The target is the biotin carboxyl carrier protein of acetyl-CoA carboxylase, from the TACK group of archaea; the chain used may be a single domain of it. The surface covered by the binder, a nanobody, joins strands and loops. Leucine, isoleucine, valine and methionine side chains form greasy patches, glutamates and an aspartate surround them, and a few lysines interrupt the negative charge. A binder here must therefore satisfy both oily and charged neighbors.

Nothing described here was made or tested in a laboratory: the structures and the binding outcomes alike are computed predictions.

Target sequence: MRRTMTPKRHGEGAVTAPMTGKILSVMVKKGDQVKVGQILCVLEAMKMENEIMAPKTGTVQEVYVSEDSSVSEGEALFVVS

Starting nanobody, the first incumbent: QVQLVETGGGLVQAGGSLRLSCAASGNTSNVFRLGWYRQAPGKQRELVAAIYSKGRTFYADSVQGRFTISRDNAKNAVYLQMNSLTPEDTAVYFCNARAINLADPSNPLDYWGQGTQVTVSS

Backbone model:
């Protein structure tokens, strides 16, 4: 018996919040070219700054957050493809 | 390419106040965060406060409520108002600018001033 796993997806190229917090700054807009490791936004969680980085080189297709957005762990923040 | 010059440090009695200033010059167009770090003798440099380009602020827990970071975009200046100072605040305070590195965006740039000594006597 063969099992097929369907990957859990937020859409191809989704960049998600690693933890619940508040967005302090957003450095990119839709249409920007970004490189892997480039900072997309800064998230405050647990009284720490967390720099959220592009997981790959590509174009910012969507920006779902703005400064002062509250986000939950796993929530999509950007799409990069 | 960003130069930072701190002023305002000095000796102050416990319970007193100081205001630090930092003037930024050079190519500041990609700076997304300005901030203050401090380093006490025998300790690692620690972030004290930061201000982002659209005005959001961040404070270390040890200074929350006593210190206020602000900036003047027209002058490219950042300030740290330090109230209710204690001897534990004694340190060299460094101005910092963090910028997007367009040539290598995976490696953001940090610029530092020379530091200004703050000494809080009991």
């Amino acid at each position: 018996m063969r099992r097929t796993m369907t990957p859990k997806r937020h859409g191809e190229g989704a960049v998600t919040a690693p933890m619940t917090g508040k967005i302090l700054s957003v450095m990119v807009k839709k249409g920007d070219q970004v490189k892997v490791g480039q900072i997309l936004c800064v998230l405050e969680a647990m009284k720490m700054e967390n720099e959220i980085m592009a997981p790959k080189t590509g174009t910012v297709q969507e920006v779902y957050v703005s400064e002062d957005s509250s986000v939950s762990e796993g929530e999509a923040l950007f799409v990069v493809s | 390419q960003v130069q930072l010059v701190e002023t305002g440090g000095g000796l102050v009695q416990a319970g007193g106040s100081l205001r630090l200033s930092c003037a930024a010059s050079g190519n500041t167009s990609n700076v997304f965060r300005l901030g203050w770090y401090r380093q006490a003798p025998g300790k690692q440099r620690e972030l004290v406060a930061a201000i982002y380009s659209k005005g959001r602020t961040f404070y270390a827990d040890s200074v929350q409520g006593r210190f206020t970071i602000s900036r003047d975009n027209a002058k490219n200046a950042v300030y740290l108002q330090m109230n209710s100072l204690t001897p534990e605040d004694t340190a060299v305070y460094f101005c910092n600018a963090r910028a997007i590195n367009l040539a290598d965006p995976s490696n953001p740039l940090d610029y530092w001033g020379q530091g200004t000594q703050v000494t809080v006597s009991s």

In the starting model, the binder's CDR1 placed Phe32 on the target's Met27 and paired Arg33 with Glu49. CDR2 supplied Tyr52, Lys54, Arg56 and Phe58, spread from Leu24 to Asp68. CDR3 reached Glu51 through Arg98 and the loop around Ile39 through Pro105, Ser106 and Pro108.

### Design 1: Y52R/R56P/F58L/P105G

The complex between the target and the Y52R/R56P/F58L/P105G variant was predicted to bind less tightly than the incumbent. In the starting model, the binder's Tyr52 lay on Leu24, Ser25 and Val42 and hydrogen-bonded to Glu49. Arg56 paired with Asp68, Phe58 covered Glu44, Lys47, Met48 and Glu49, and Pro105 touched Lys35 and Gln38. No dependable placement emerged for the replacements. The loss of two aromatic rings and a charge pair may have contributed, but the four edits cannot be separated. The starting design remained the incumbent.

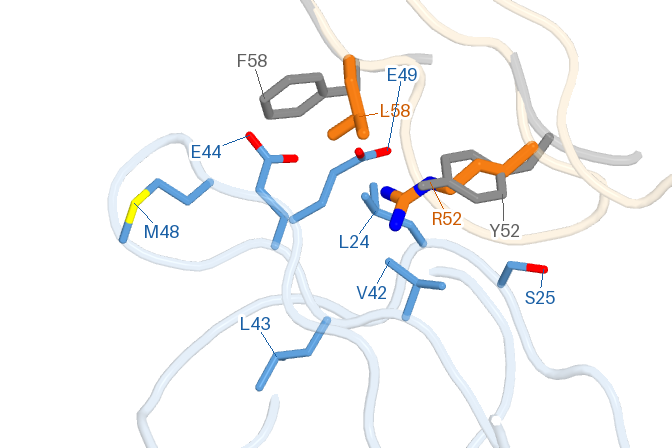
Y52R and F58L laid onto the earlier design's pose, with old side chains gray, new ones orange and target residues Leu24, Ser25, Val42, Leu43, Glu44, Met48 and Glu49 blue. The close-ups each come from a single predicted structure, whose polar contacts are dashed; the description keeps to bonds found in a majority of the models.

### Design 2: F58I/D104N/N107R/P108F

Swapping in F58I/D104N/N107R/P108F gave a predicted stronger binder. In CDR3, Pro108 had touched only the target's Ile39; Phe108 spread over Met27, Ile39, Val42 and Glu51. In CDR2, Ile58 kept contact with Glu44 and met Leu24, giving up Phe58's contacts with Lys47, Met48 and Glu49. Arg107 only grazed Ile39, and residue 104 had no lasting contact before or after. Nearby, Pro105 gained a backbone-to-backbone hydrogen bond with Ile39, while Arg98 lost its salt bridge to Glu51. The broader greasy contact of Phe108 is a plausible source of the gain, though the edits came together. All four were carried forward in the new incumbent.

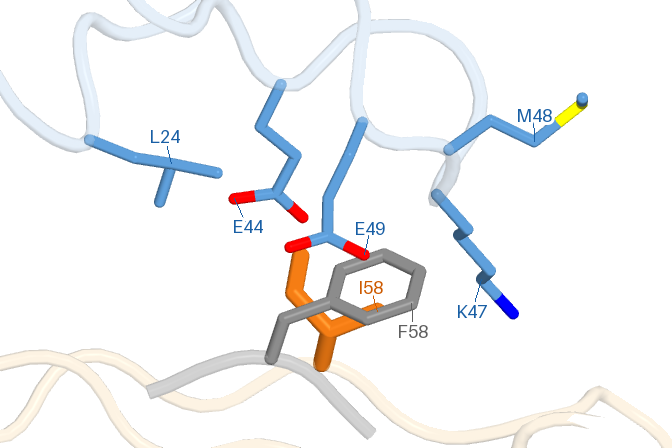
F58I beside target residues Leu24, Glu44, Lys47, Met48 and Glu49.

### Design 3: R98Y/P105T

In simulations of the complex with the target, the R98Y/P105T variant was predicted to bind far less favorably than the incumbent. Both positions lie in CDR3. Arg98 had only a marginal contact with the target's Glu51, while Pro105 rested on Gln38 and shared a backbone hydrogen bond with Ile39. Neither replacement could be placed reliably. Tyrosine removes a positive charge near an acidic residue, which may have hurt, but the contribution of P105T is unknown. The incumbent stayed.

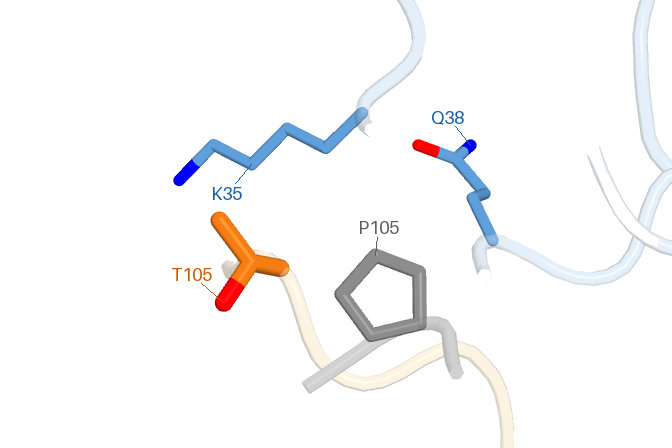
P105T laid onto the earlier design's pose, beside target residues Lys35 and Gln38.

### Design 4: R33K

With R33K, predicted binding came out weaker than for the incumbent. This was a single edit in CDR1, so the result belongs to it. Arg33 both packed against the target's Glu49 and formed a salt bridge with it, and Lys33 did the same. Elsewhere, the binder's Ile100 gained contact with Met27, and Tyr52 lost contact with Ser25. The contacts hardly explain the decline; perhaps arginine's larger charged group suits Glu49 better than lysine's. Arg33 was retained.

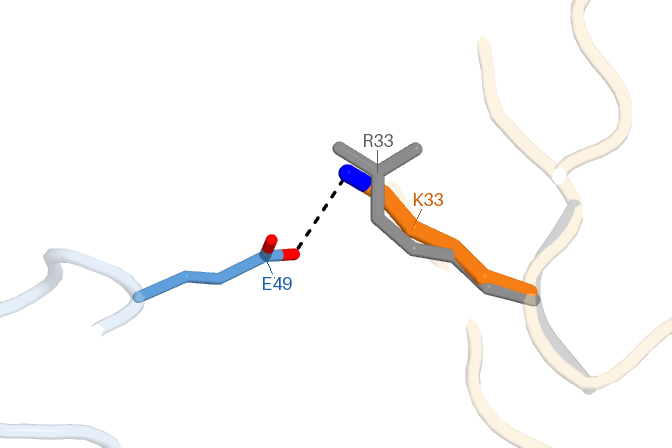
R33K facing the target's Glu49.

### Design 5: S53K/A99S

The S53K/A99S design was predicted to enhance binding by a large margin. Ser53, in CDR2, had hydrogen-bonded to the target's Glu67, whereas Lys53 made only a slight contact with it. In CDR3, neither Ala99 nor Ser99 held a steady contact. Ile100 gained contact with Met27, while the binder's Asp61 lost its salt bridge to Lys47. The listed contacts do not account for so large a gain. Lysine's positive charge near acidic Glu67 may have helped, but S53K was not tested apart from A99S. Both edits entered the new incumbent.

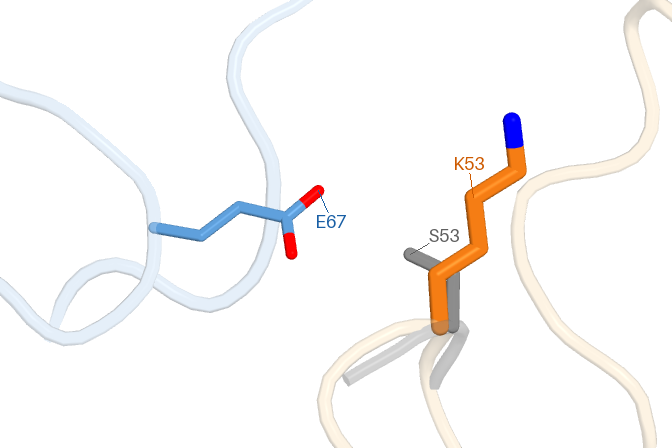
S53K near the target's Glu67.

### Design 6: F32A/P105L/S106T/R107F

What the F32A/P105L/S106T/R107F variant was predicted to do to binding, relative to the incumbent, was reduce it severely. Phe32 had covered the target's Met27, and Pro105 had held Gln38 and the backbone of Ile39. Ser106 brushed Gly37, Gln38, Ile39 and Met53, with Arg107 at the edge of Ile39. The model gave no trustworthy position for any of the four new residues. Alanine offers Met27 much less greasy surface than phenylalanine, one likely cost among several that cannot be divided. The incumbent was unchanged.

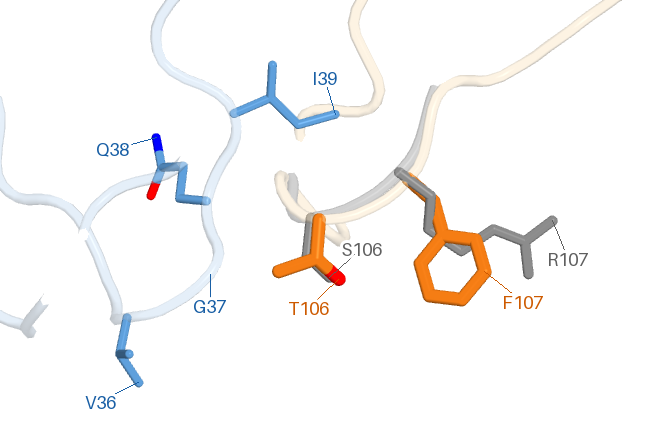
S106T and R107F laid onto the earlier design's pose, near target residues Val36, Gly37, Gln38 and Ile39.

### Design 7: F32Y/Y52F/R56L/F108R

The complex between the target and the F32Y/Y52F/R56L/F108R variant was predicted to bind less tightly than the incumbent. Here the new contacts were clear. Tyr32 kept Met27, added Val42 and hydrogen-bonded to Glu51. Phe52 stayed on Leu24 and Ser25 and reached Val42, but lost Tyr52's hydrogen bond to Glu49. Leu56 exchanged Arg56's contact with Lys22 for one with Glu67, keeping Leu24 and Asp68. Arg108 formed a salt bridge with Glu51 in place of Phe108's broad contact with Met27, Ile39, Val42 and Glu51. The new polar bonds may not have repaid the lost greasy contact and the lost tyrosine hydrogen bond. None of these edits was kept.

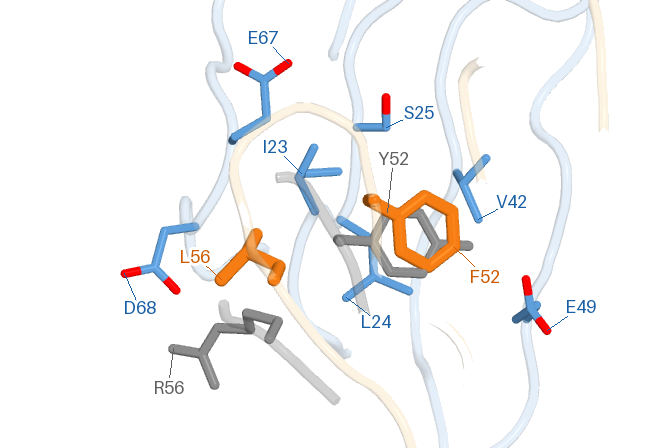
R56L and Y52F among target residues Ile23, Leu24, Ser25, Val42, Glu49, Glu67 and Asp68.

### Design 8: Y52L/R107W

Swapping in Y52L/R107W left the binder much weaker, by prediction. The incumbent's Tyr52, in CDR2, packed on the target's Leu24, Ser25 and Glu49 and hydrogen-bonded to Glu49. Arg107, in CDR3, merely grazed Ile39. Both replacements lacked a convincing location in the model. Leucine can fill greasy space but cannot supply tyrosine's side-chain hydrogen bond, a possible part of the loss; the share due to R107W is unresolved. The incumbent held.

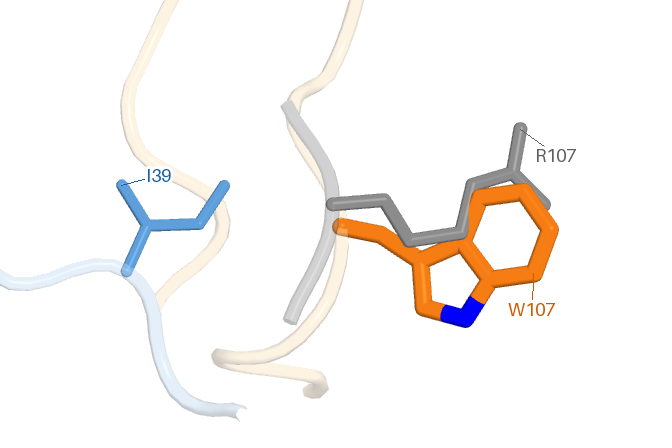
R107W laid onto the earlier design's pose, beside the target's Ile39.

### Design 9: R33L/Y52F

In simulations of the complex with the target, the R33L/Y52F variant was predicted to bind far less favorably than the incumbent. Arg33 and Tyr52 both engaged the target's Glu49, the first through a salt bridge and the second through a hydrogen bond. Leucine and phenylalanine can form neither with their side chains, and no settled arrangement was found for them. Leaving Glu49 without these polar partners is a reasonable explanation, although the two losses were not tested separately. Arg33 and Tyr52 stayed in the incumbent.

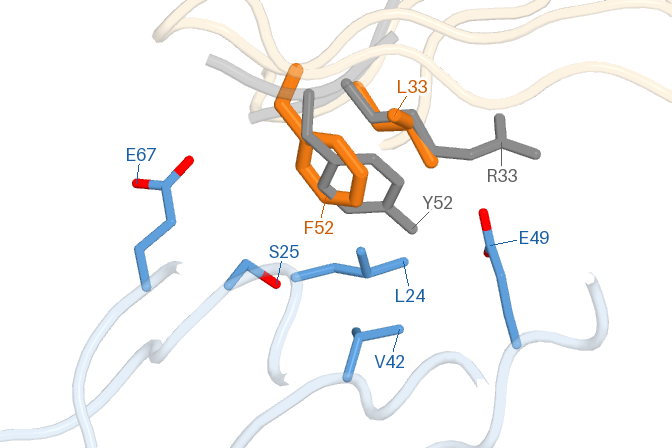
Y52F and R33L near target residues Leu24, Ser25, Val42, Glu49 and Glu67.

### Design 10: F32H/P105N

With F32H/P105N, predicted binding came out far weaker than for the incumbent. Phe32 had rested on the target's Met27, and Pro105 had touched Gln38 and hydrogen-bonded, backbone to backbone, with Ile39. The altered residues had no reliable modelled contacts. Histidine is aromatic but more polar than phenylalanine, so it may suit Met27 less well. P105N may also have contributed. Neither edit was adopted.

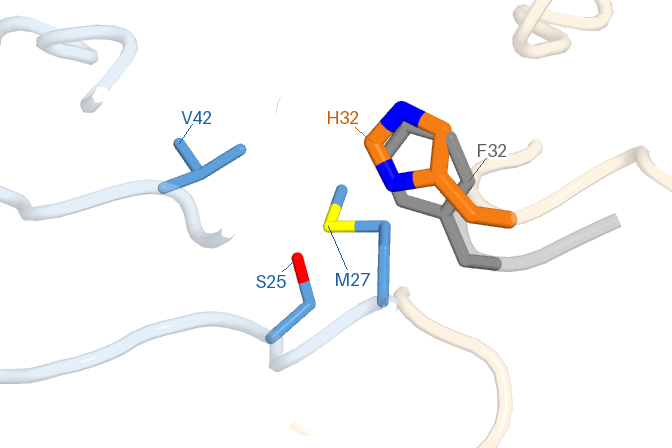
F32H near target residues Ser25, Met27 and Val42.

### Design 11: F108P

The F108P design was predicted to reduce binding sharply. This single edit restored the starting residue at one CDR3 position while leaving the rest of the incumbent intact. Phe108 had covered the target's Met27, Ile39, Val42 and Glu51; Pro108 had no dependable placement. Proline's smaller, nonaromatic side chain probably could not replace that broad contact. Phe108 remained in the incumbent.

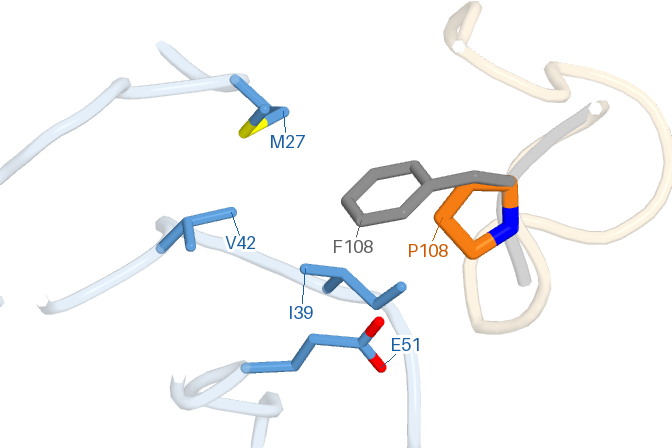
F108P laid onto the earlier design's pose, among target residues Met27, Ile39, Val42 and Glu51.

### Design 12: R56P/N104D/R107N/F108P

What the R56P/N104D/R107N/F108P variant was predicted to do to binding, relative to the incumbent, was reduce it greatly. Arg56 had lain across the target's Lys22, Leu24 and Asp68, despite sharing Lys22's positive charge. Asn104 had no steady contact, Arg107 grazed Ile39, and Phe108 covered the greasy patch. None of the replacements settled convincingly. Loss of Phe108 alone had already been predicted to be very costly, so it probably mattered here too; the other three effects remain unknown. The incumbent carried on.

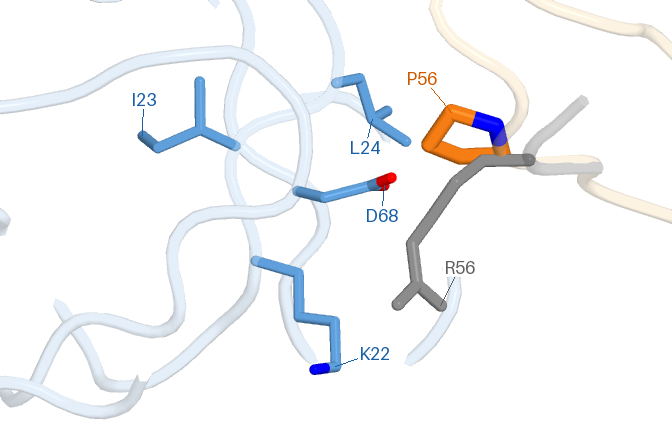
R56P laid onto the earlier design's pose, beside target residues Lys22, Ile23, Leu24 and Asp68.

### Design 13: S106T/R107E

The complex between the target and the S106T/R107E variant was predicted to bind far less tightly than the incumbent. These neighboring CDR3 residues had only light contacts: Ser106 with the target's Gly37, Gln38, Ile39 and Met53, and Arg107 with Ile39. The model could not place their replacements with confidence. Reversing arginine's charge may be unfavorable on a largely acidic surface, but such slight original contacts do not explain the size of the loss, and S106T may share it. Both original residues were kept.

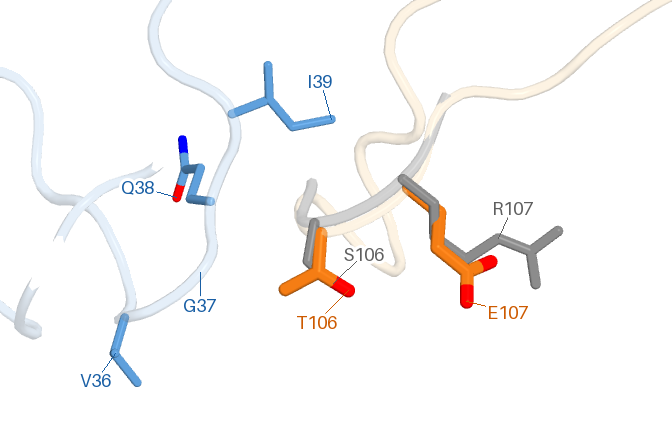
S106T and R107E near target residues Val36, Gly37, Gln38 and Ile39.

### Design 14: R56K/I58F

Swapping in R56K/I58F gave a predicted weaker binder. Both edits changed CDR2. Arg56 had touched the target's Lys22, Leu24 and Asp68; Lys56 kept Leu24 and formed a salt bridge with Glu44, losing the other two. Ile58 had packed on Glu44 and Glu49, while Phe58 covered those residues plus Leu24 and Lys47. On contacts alone, this might have looked like an improvement, so they do not explain the decline. The incumbent kept Arg56 and Ile58.

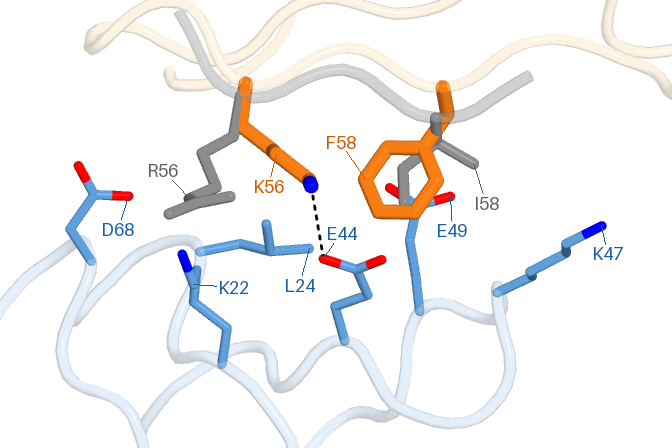
I58F and R56K among target residues Lys22, Leu24, Glu44, Lys47, Glu49 and Asp68.

### Design 15: I58V/F108L

In simulations of the complex with the target, the I58V/F108L variant was predicted to bind far less favorably than the incumbent. Ile58 had packed on the target's Glu44 and Glu49, and Phe108 on Met27, Ile39, Val42 and Glu51. Valine and leucine are still greasy, but neither was placed reliably. Their smaller side chains may cover less surface, and leucine lacks phenylalanine's ring. Which substitution cost more is unclear. The incumbent remained in place.

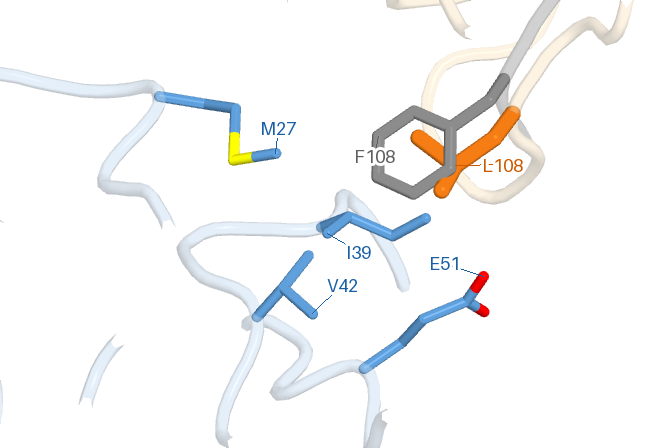
F108L near target residues Met27, Ile39, Val42 and Glu51.

### Design 16: R56S

With R56S, predicted binding came out stronger than for the incumbent. Arg56 had packed on the target's Lys22, Leu24 and Asp68, with its positive charge close to that of Lys22. Ser56 gave up the contact with Leu24 but hydrogen-bonded to both Lys22 and Asp68. As the only edit, it can be credited with the gain; relief from the like charge, together with small polar contacts, is a likely reason. R56S joined the incumbent.

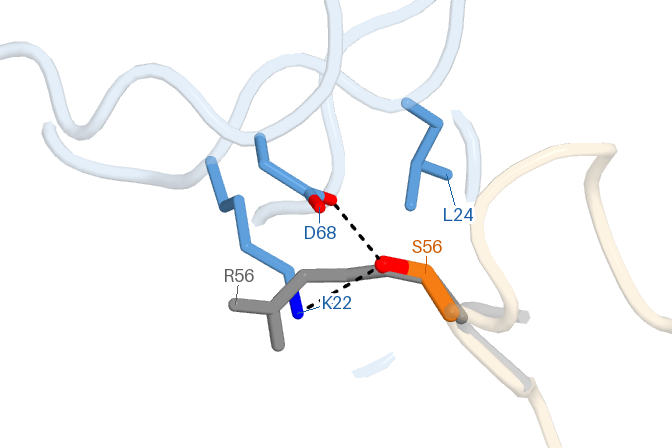
R56S beside target residues Lys22, Leu24 and Asp68.

### The final design and its lessons

The last incumbent was the best design overall, predicted to bind far more strongly than the starting nanobody. It combined S53K, R56S, F58I, A99S, D104N, N107R and P108F.

Final sequence: QVQLVETGGGLVQAGGSLRLSCAASGNTSNVFRLGWYRQAPGKQRELVAAIYKKGSTIYADSVQGRFTISRDNAKNAVYLQMNSLTPEDTAVYFCNARSINLANPSRFLDYWGQGTQVTVSS

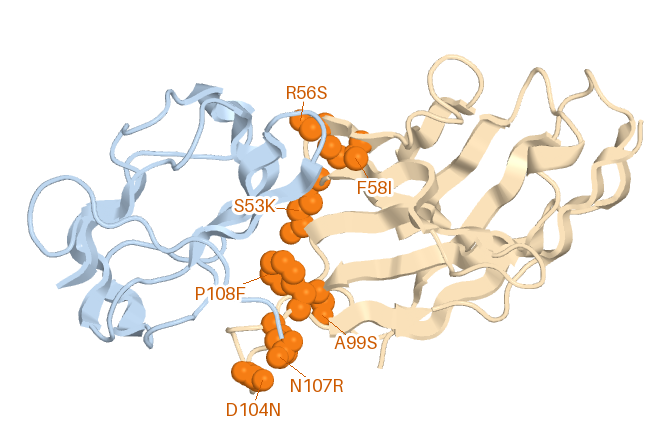
The whole final complex, with the target pale blue, the binder pale orange and the side chains that differ from the start shown as orange spheres.

The predictions favor a broad aromatic side chain at binder position 108, over the target's Met27, Ile39, Val42 and Glu51. Phenylalanine was best supported: proline failed there by itself, while leucine and arginine appeared only in weaker combinations. Phe32, on Met27, is also worth keeping, though every alternative there was tested alongside other edits.

At Glu49, the predictions favor Arg33 together with Tyr52. Even lysine at 33 was predicted to weaken binding, so positive charge alone is not enough. At 52, side chains lacking tyrosine's hydrogen bond to Glu49 appeared only in weaker designs, always with companions.

Near Lys22 and Asp68, position 56 favors small, polar serine over arginine. Proline, leucine and lysine fared poorly there only in combinations, so their separate effects are uncertain. Ile58 is a reasonable choice beside Glu44 and Glu49, but was never isolated. Likewise, Lys53 near Glu67 belonged to a strongly favored pair without proof that it drove the gain.

Around Gln38 and Ile39, caution favors keeping Pro105, Ser106 and Arg107, since every later design that changed them was predicted to be weaker, always with several edits at once. Above all, the predictions advise against trading the greasy contact of Phe108 or the polar partners of Glu49 for a longer list of contacts: several designs with apparently good new contacts were still predicted to bind less well.